The target is a C-type lysozyme inhibitor domain-containing protein from Rhodobacterales.

Target sequence: MQKTLTLTLTLATLISTATVAVADRAMVSDHGVVYSETAFDSGSRLVRANETITLTDRCTAKIDGKGNGSWRWNAGGTEVTVGTYAVRFDDVPLISMMACAS

Starting nanobody, numbered sequentially along the chain: QVQLQESGGGLVQAGGSLRLSCAASERPDDRIEVGWFRQGPGKEREFAAAINVRRDSTYYADSVKGRFTISRDNDKNTVYLQMNSLKPDDTAVYYCAAEGLHPGRRTGGRYAEIYWGQGTQVTVSS

Co-folded model of the target and the binder:
């Protein structure tokens, strides 16, 4: 039932959210900032109006406009670090990798 | 909920082979990754290998690539680590690990933990 509804909602989600880019899910930071997460084969991309974060299956991260860094996750959530800049999430990204656990 | 039972460790001569098994009591949540970490004497625990069922992909630490092969038997909820061309530096306690996903506190989010087995000793003699 949920799987069938999910497939239908994928098409209906495109209709019900109209012009919004299709994301696999929402990913919310510690400070309540919402990113749209889309998974691809080698990573996850987290997008909001002013920031795009790309996380890879090699535990690297890129924040557009800030540079390259790394990401790690554990029971407390996920931390993305580029230089001194960090973004933290309660959840793990869809590209969650044991190699990137801390 | 998920319980992991490791087996197959032991003493083996350098150049030899061992096969480790990890049986899970049930399938983890829908983010399914099962793998192996190891901790050598005086070292920190390190990633060795993992298999991700959803992406149908395998991952290896550089130190074991080409010598170790991870595989799974979905019907038995069992993951195997075939360890060939063993070296004394491979001596370690090998831990099976599985990723479990839980509903997050926010819409669309998920929380993950790693569930650990008890460990099995692999000793490679020269």
């Amino acid at each position: 039932m949920q799987k069938t509804l999910t497939l239908t909602l994928t098409l209906a989600t495109l209709i019900s959210t109209a012009t919004v880019a299709v994301a696999d899910r929402a990913m919310v930071s510690d400070h309540g900032v919402v990113y749209s997460e889309t998974a691809f084969d080698s990573g996850s991309r987290l997008v909001r109006a002013n920031e795009t974060i790309t996380l890879t299956d090699r535990c690297t991260a890129k924040i557009d406009g800030k540079g390259n860094g790394s990401w790690r996750w554990n029971a407390g959530g996920t931390e993305v670090t580029v230089g001194t800049y960090a973004v933290r999430f309660d959840d793990v990204p869809l590209i969650s990798m044991m190699a990137c656990a801390s | 909920q998920v319980q992991l039972q490791e087996s197959g460790g032991g003493l083996v001569q350098a150049g030899g082979s061992l096969r480790l098994s990890c049986a899970a009591s049930e399938r983890p949540d829908d983010r399914i990754e099962v793998g192996w970490f190891r901790q050598g004497p005086g070292k920190e625990r390190e990633f060795a290998a993992a298999i991700n069922v959803r992406r149908d992909s395998t991952y290896y630490a550089d130190s074991v690539k080409g010598r170790f092969t991870i595989s799974r038997d979905n019907d038995k909820n069992t993951v195997y680590l075939q360890m060939n061309s063993l070296k004394p530096d491979d001596t370690a306690v090998y831990y099976c690990a599985a990723e479990g996903l839980h509903p997050g506190r926010r819409t669309g989010g998920r929380y993950a933990e790693i569930y650990w087995g008890q460990g099995t000793q692999v000793t490679v003699s020269s």

All structures and binding outcomes here are predictions, with no experimental measurements behind them.

The first variant carries E33L in the binder's CDR1, where the glutamate rests against target M97 and M98 and hydrogen-bonds to the M98 backbone. Set against the starting design, which is the initial baseline, it is predicted to be a weaker binder and is dropped. No reliable pose emerges for it. Leucine's side chain cannot form the hydrogen bond, which may account for the loss.

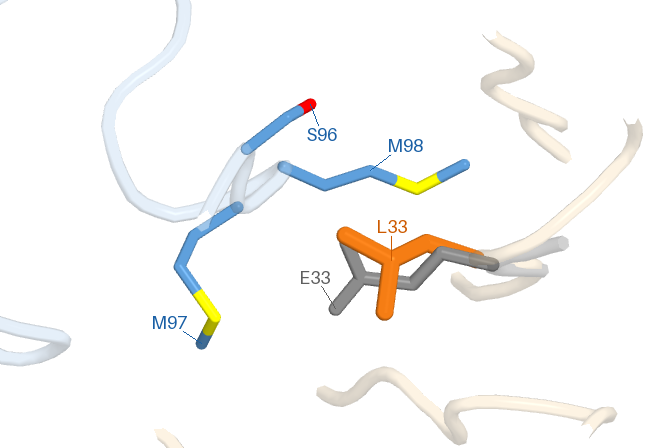
E33L is overlaid on the earlier pose near target S96, M97 and M98, with the old side chain gray, the new one orange and target residues blue. These views use one predicted model apiece and draw its polar contacts as dashes; a bond that most other predictions lack is treated as absent in the text.

The next variant pairs R31H in CDR1 with R106Y in CDR3, replacing two arginines that have no steady contact with the target. It behaves in the prediction as a binder equivalent to the baseline, and neither edit is kept. H31 makes no lasting contact, while Y106 lies against target D90. Binder K65 also comes near the like-charged target R58, which might offset any benefit.

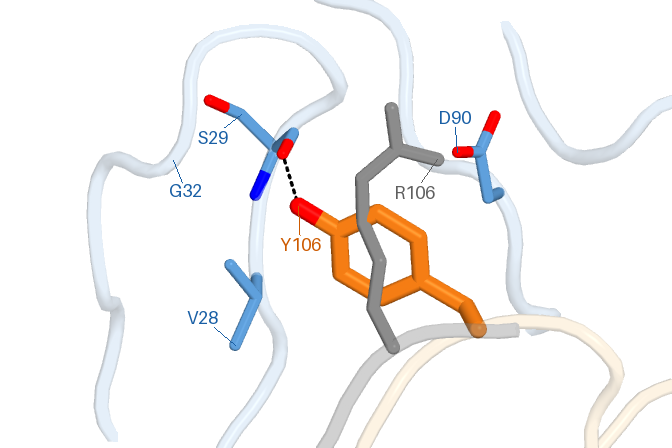
R106Y is shown near target V28, S29, G32 and D90, with the old binder overlaid on the new pose.

R110M replaces a CDR3 arginine that sits near the positive charge of target R25 and hydrogen-bonds through its backbone to target D91. The edit produces equivalent predicted binding, so the baseline stands. M110 leans on target R25 and shares a backbone hydrogen bond with target V92, and binder R55 gains a bond to the backbone of target D41. Relieving the charge repulsion is apparently not enough by itself.

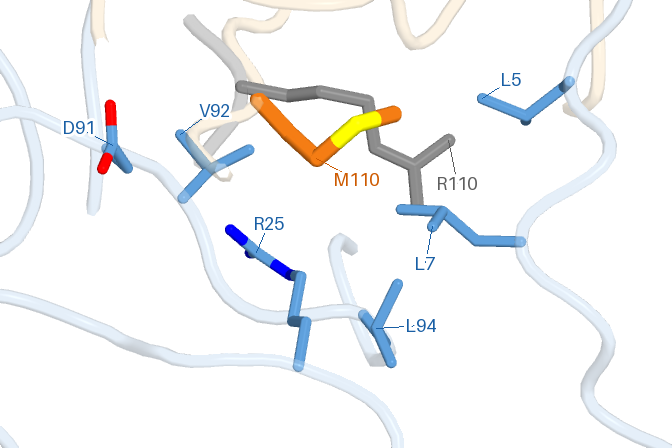
R110M is shown with target residues including R25, D91, V92 and L94.

R106G removes the side chain from a CDR3 position with no steady target contact. Predicted affinity is maintained, and the edit is not adopted. Glycine finds no partner either, suggesting that this baseline depends little on the side chain there.

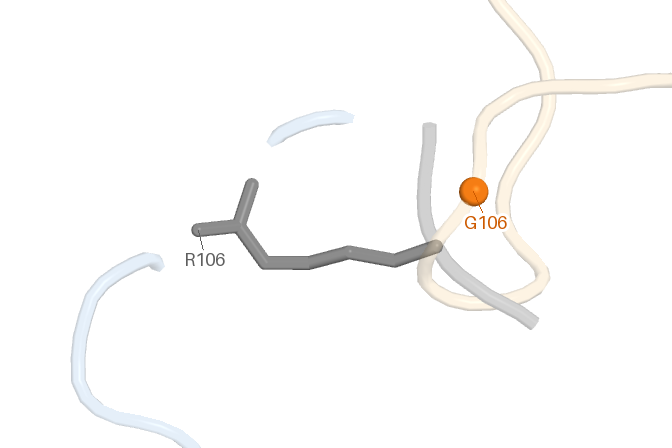
R106G is shown with the old binder overlaid on the new pose and no target residue close enough to draw.

I32S changes a CDR1 isoleucine that neighbors E33 but has no consistent contact with the target. In comparison to the baseline, this variant shows a gain in predicted affinity and becomes the new baseline. The serine does not engage the target either, and binder E99 loses its packing against target W73. The contacts do not explain the gain, although an indirect effect on loop shape is possible.

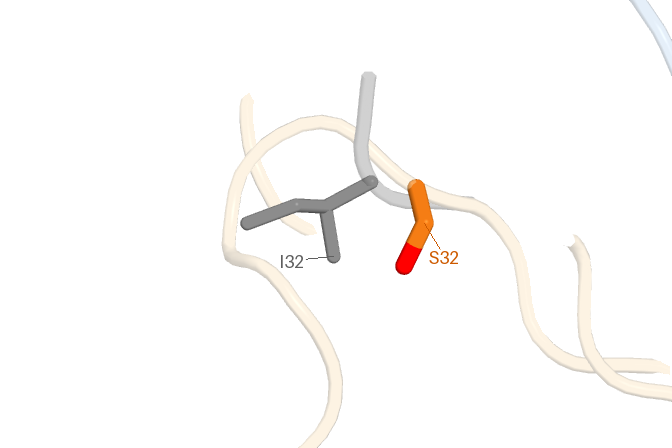
I32S is shown with no target residue close enough to draw.

E33V comes together with R55V in CDR2. E33 holds target M97 and M98 through packing and its bond to the M98 backbone, while R55 only grazes target D41, I95 and M97. Predicted affinity is sharply down, and both edits are discarded. The variant cannot be placed on the target with confidence. Given E33L, losing the glutamate is the likelier cause, but R55V may contribute.

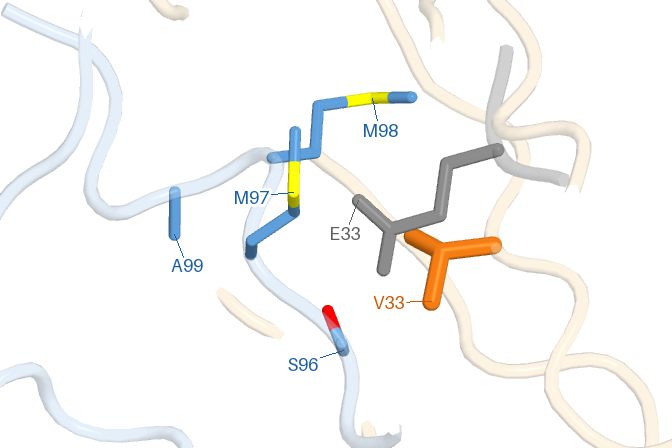
E33V is shown beside target S96, M97, M98 and A99.

G104H adds a side chain to a CDR3 position that just brushes target D91. Set against the baseline, the variant is predicted to be an equivalent binder and is not kept. H104 lies against target D90 and hydrogen-bonds to its backbone. Binder T107 gains a hydrogen bond to target D91, while the backbone of binder G108 loses one to target R25. The loop seems to trade contacts without net benefit.

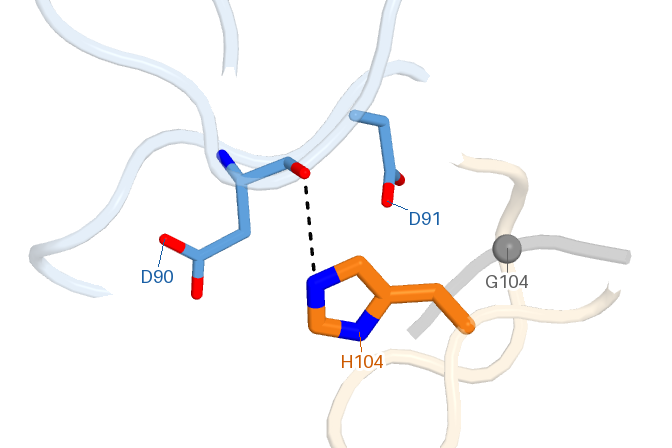
G104H is shown beside target D90 and D91.

I114T alters the CDR3 isoleucine that rests on target W73. The variant is modelled as a severely compromised binder and is rejected. It has no dependable pose to inspect. Threonine is smaller and more polar, so it probably covers the tryptophan's broad ring less well.

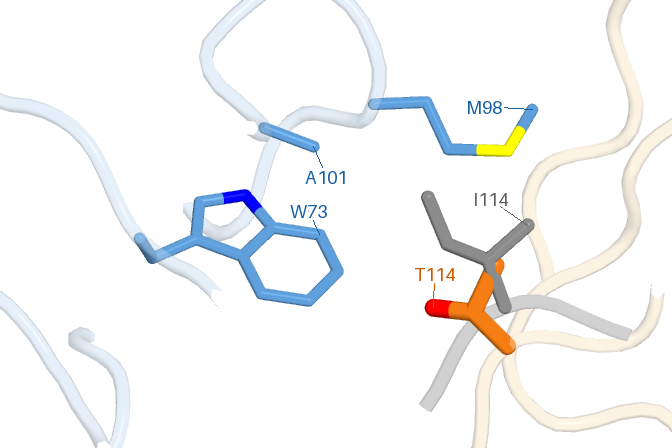
I114T is overlaid on the earlier pose near target W73, M98 and A101.

Y59L replaces the CDR2 tyrosine that lies against target D57 and M97. Compared with the baseline, it produces looser predicted binding, so the tyrosine stays. The new contacts are uncertain because no convincing pose is found. Tyrosine offers a flat ring to methionine and a hydroxyl to aspartate, a mixed role that leucine is unlikely to fill.

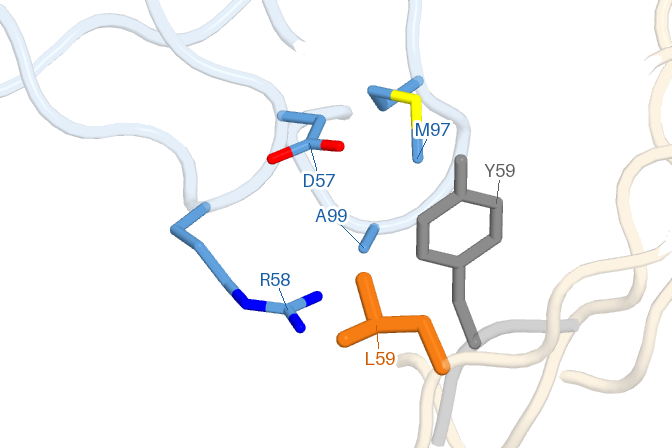
Y59L is shown with target D57, R58, M97 and A99.

E33F is combined with A112V in CDR3. E33 contacts target M97 and M98, including the M98 backbone, and A112 nestles against target W73 and V92. Predicted affinity decreases greatly, and neither edit is carried forward. The binding geometry is unresolved. Phenylalanine gives up the glutamate's hydrogen bond and valine may crowd a snug site, but their effects cannot be separated.

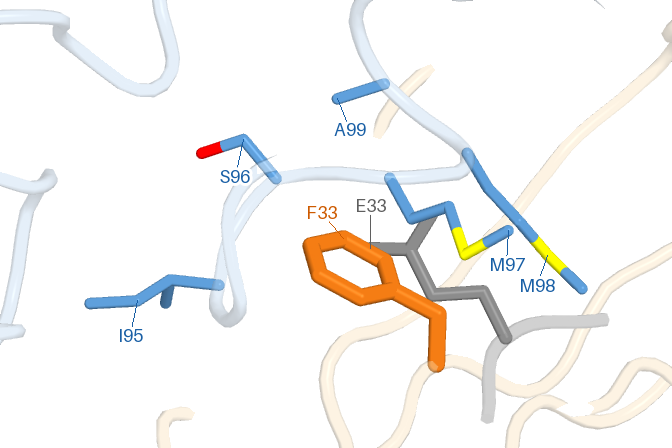
E33F is shown along the target stretch from I95 to A99.

R106I edits a CDR3 arginine that, in the current baseline, touches target V28 and forms a salt bridge with target D90. The variant shows a large loss of predicted affinity and is set aside, with no trustworthy pose. Losing the salt bridge is at best a partial explanation, since tyrosine and glycine are tolerated here in the starting design. The arginine may matter only once it engages the target, as it does with I32S present, or the beta-branched isoleucine may distort the loop.

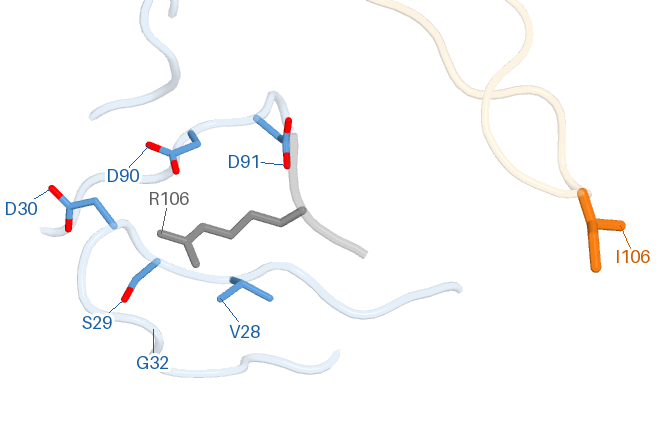
R106I is overlaid on the earlier pose near target residues including V28, D90 and D91.

E99Y replaces a CDR3 glutamate that hydrogen-bonds to target S96 and touches target M98. Computed affinity is down, and the baseline is unchanged. The tyrosine's position cannot be established reliably. Its bulky ring may be unable to reproduce the glutamate's bond to the serine in the space available.

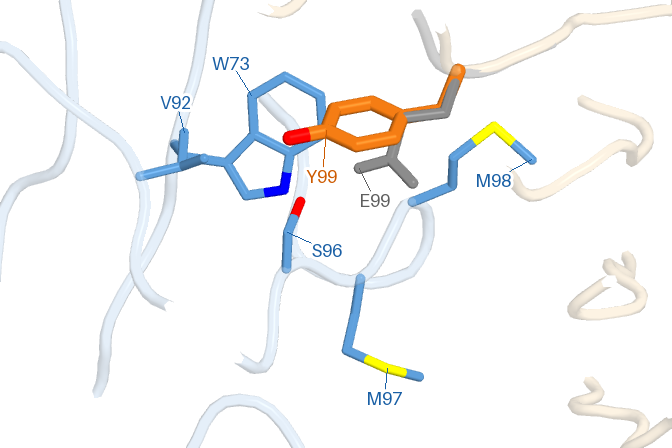
E99Y is overlaid on the earlier pose near target W73, V92, S96, M97 and M98.

V34M in CDR1 is paired with R110L in CDR3. V34 makes only glancing contact with target M98, while R110 lies against target L94 and hydrogen-bonds to the backbones of target V92 and L94. The variant is predicted to be a much stronger binder, and both edits join I32S in the baseline. L110 keeps the backbone bond to V92 and packs against target R25 and L94. M34 still only skims target M98, and binder E33 loses its packing on that residue. Leucine plausibly suits L94 and the aliphatic part of R25 without repelling its charge. However, R110M also removes the charge and is neutral in the starting design, so the gain could come from leucine's shape, an indirect effect of M34, or their combination with I32S.

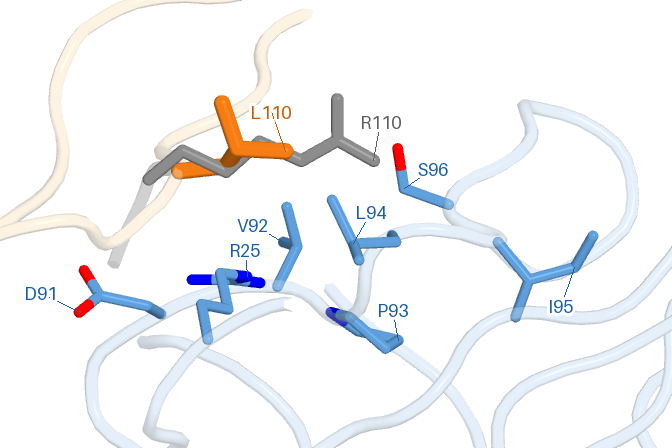
R110L is shown with target R25 and the stretch from D91 to S96.

N52K changes a CDR2 asparagine that has no stable contact with the target. The variant behaves as an improved binder in the prediction and becomes the baseline. K52 hydrogen-bonds to the backbone of target S96 and lies along target M97. Binder E99 also gains packing on target S96, as does binder L110 on target V92. Lysine's length probably lets its amine reach the backbone while its carbon chain meets the methionine.

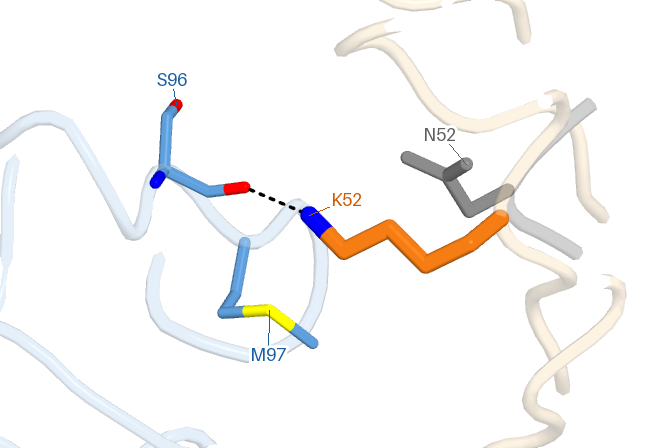
N52K is shown beside target S96 and M97.

A97V enlarges the alanine at the base of CDR3, which touches target M98. Compared with the baseline, it produces much looser predicted binding and is rejected. V97 still meets M98, but the pose shifts. Binder F37 and A50 gain contacts with target A101 and M98, respectively, while binder Y59, E99 and R105 lose their respective packing on target D57, M98 and D90. The extra bulk appears to displace the binder at a closely fitted spot.

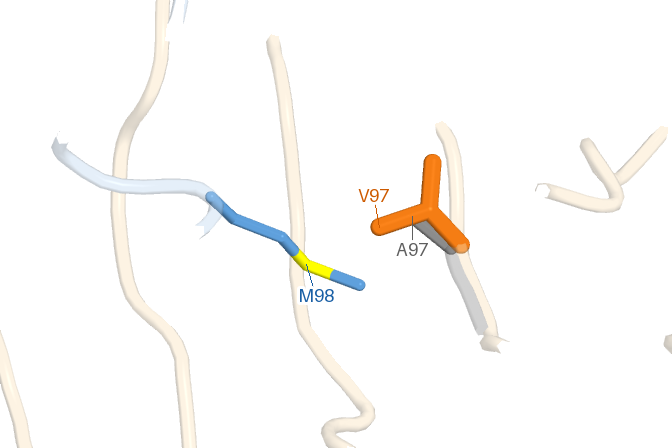
A97V is shown beside target M98, with the old binder overlaid on the new pose.

G109R and A112V are made together in CDR3. G109 lightly touches target R25 and D91, and A112 sits against target W73 and V92. Predicted affinity decreases steeply, and the baseline is retained. In a shifted pose, R109 only grazes target R25 and A26, and V112 contacts target V92 and L94 but no longer W73. Binder F37 and A50 gain the same contacts as with A97V, but K52 loses its bond to target S96, and R105 loses its packing on target D90 and its bond to target D91. Both variants containing A112V fare badly, which suggests crowding, though that edit is never tested alone. Replacing a flexible glycine with a positive residue near target R25 could also hurt.

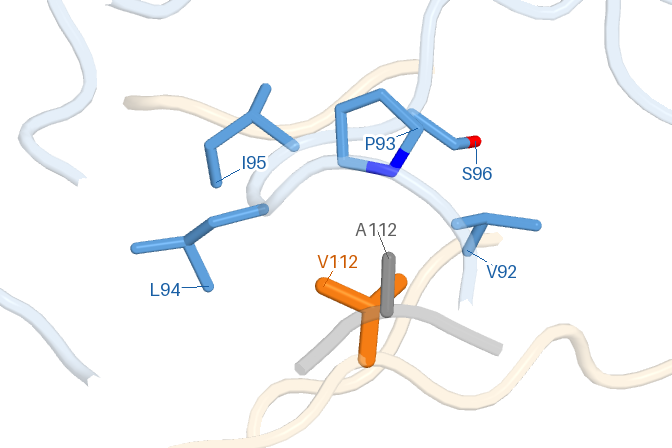
A112V is shown along target V92 to S96, with the old binder overlaid on the new pose.

The best design overall carries I32S, V34M, N52K and R110L. It is predicted to bind far better than the starting nanobody, with moderate confidence in the modelled interface.

Final sequence: QVQLQESGGGLVQAGGSLRLSCAASERPDDRSEMGWFRQGPGKEREFAAAIKVRRDSTYYADSVKGRFTISRDNDKNTVYLQMNSLKPDDTAVYYCAAEGLHPGRRTGGLYAEIYWGQGTQVTVSS

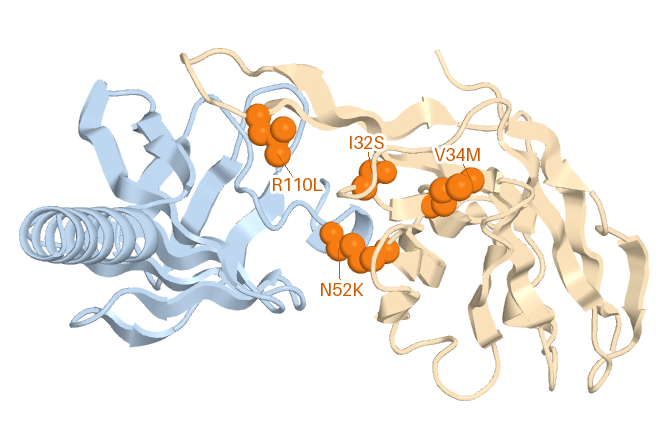
The whole final complex shows the target in pale blue and the binder in pale orange, with side chains that differ from the start as orange spheres.

The predictions favor a binder that surrounds target S96 to A99 with both packing and hydrogen bonds. Binder E33 and K52 supply long polar side chains that reach the target backbone, E99 bonds to target S96, and aromatic Y59 spans target D57 and M97. Framework F37 and F47 cover target M98 and A99, and a small alanine fits at binder position 97.

Next to this patch, the models favor hydrophobic I114 and compact A112 against target W73. They also favor leucine at binder position 110 against target V92 and L94, although its benefit is seen only together with M34. Binder R105 and R106 provide positive charges for target D90, and serine is preferred to isoleucine at binder position 32 for reasons the contacts do not reveal.

The predictions argue against hydrophobic replacements for binder E33, tyrosine at 99, leucine at 59, threonine at 114, isoleucine at 106, and added bulk at 97 and probably 112. An extra contact near target D90 does not by itself raise predicted affinity, and the variants that shift the whole pose lose more than their new contacts appear to repay.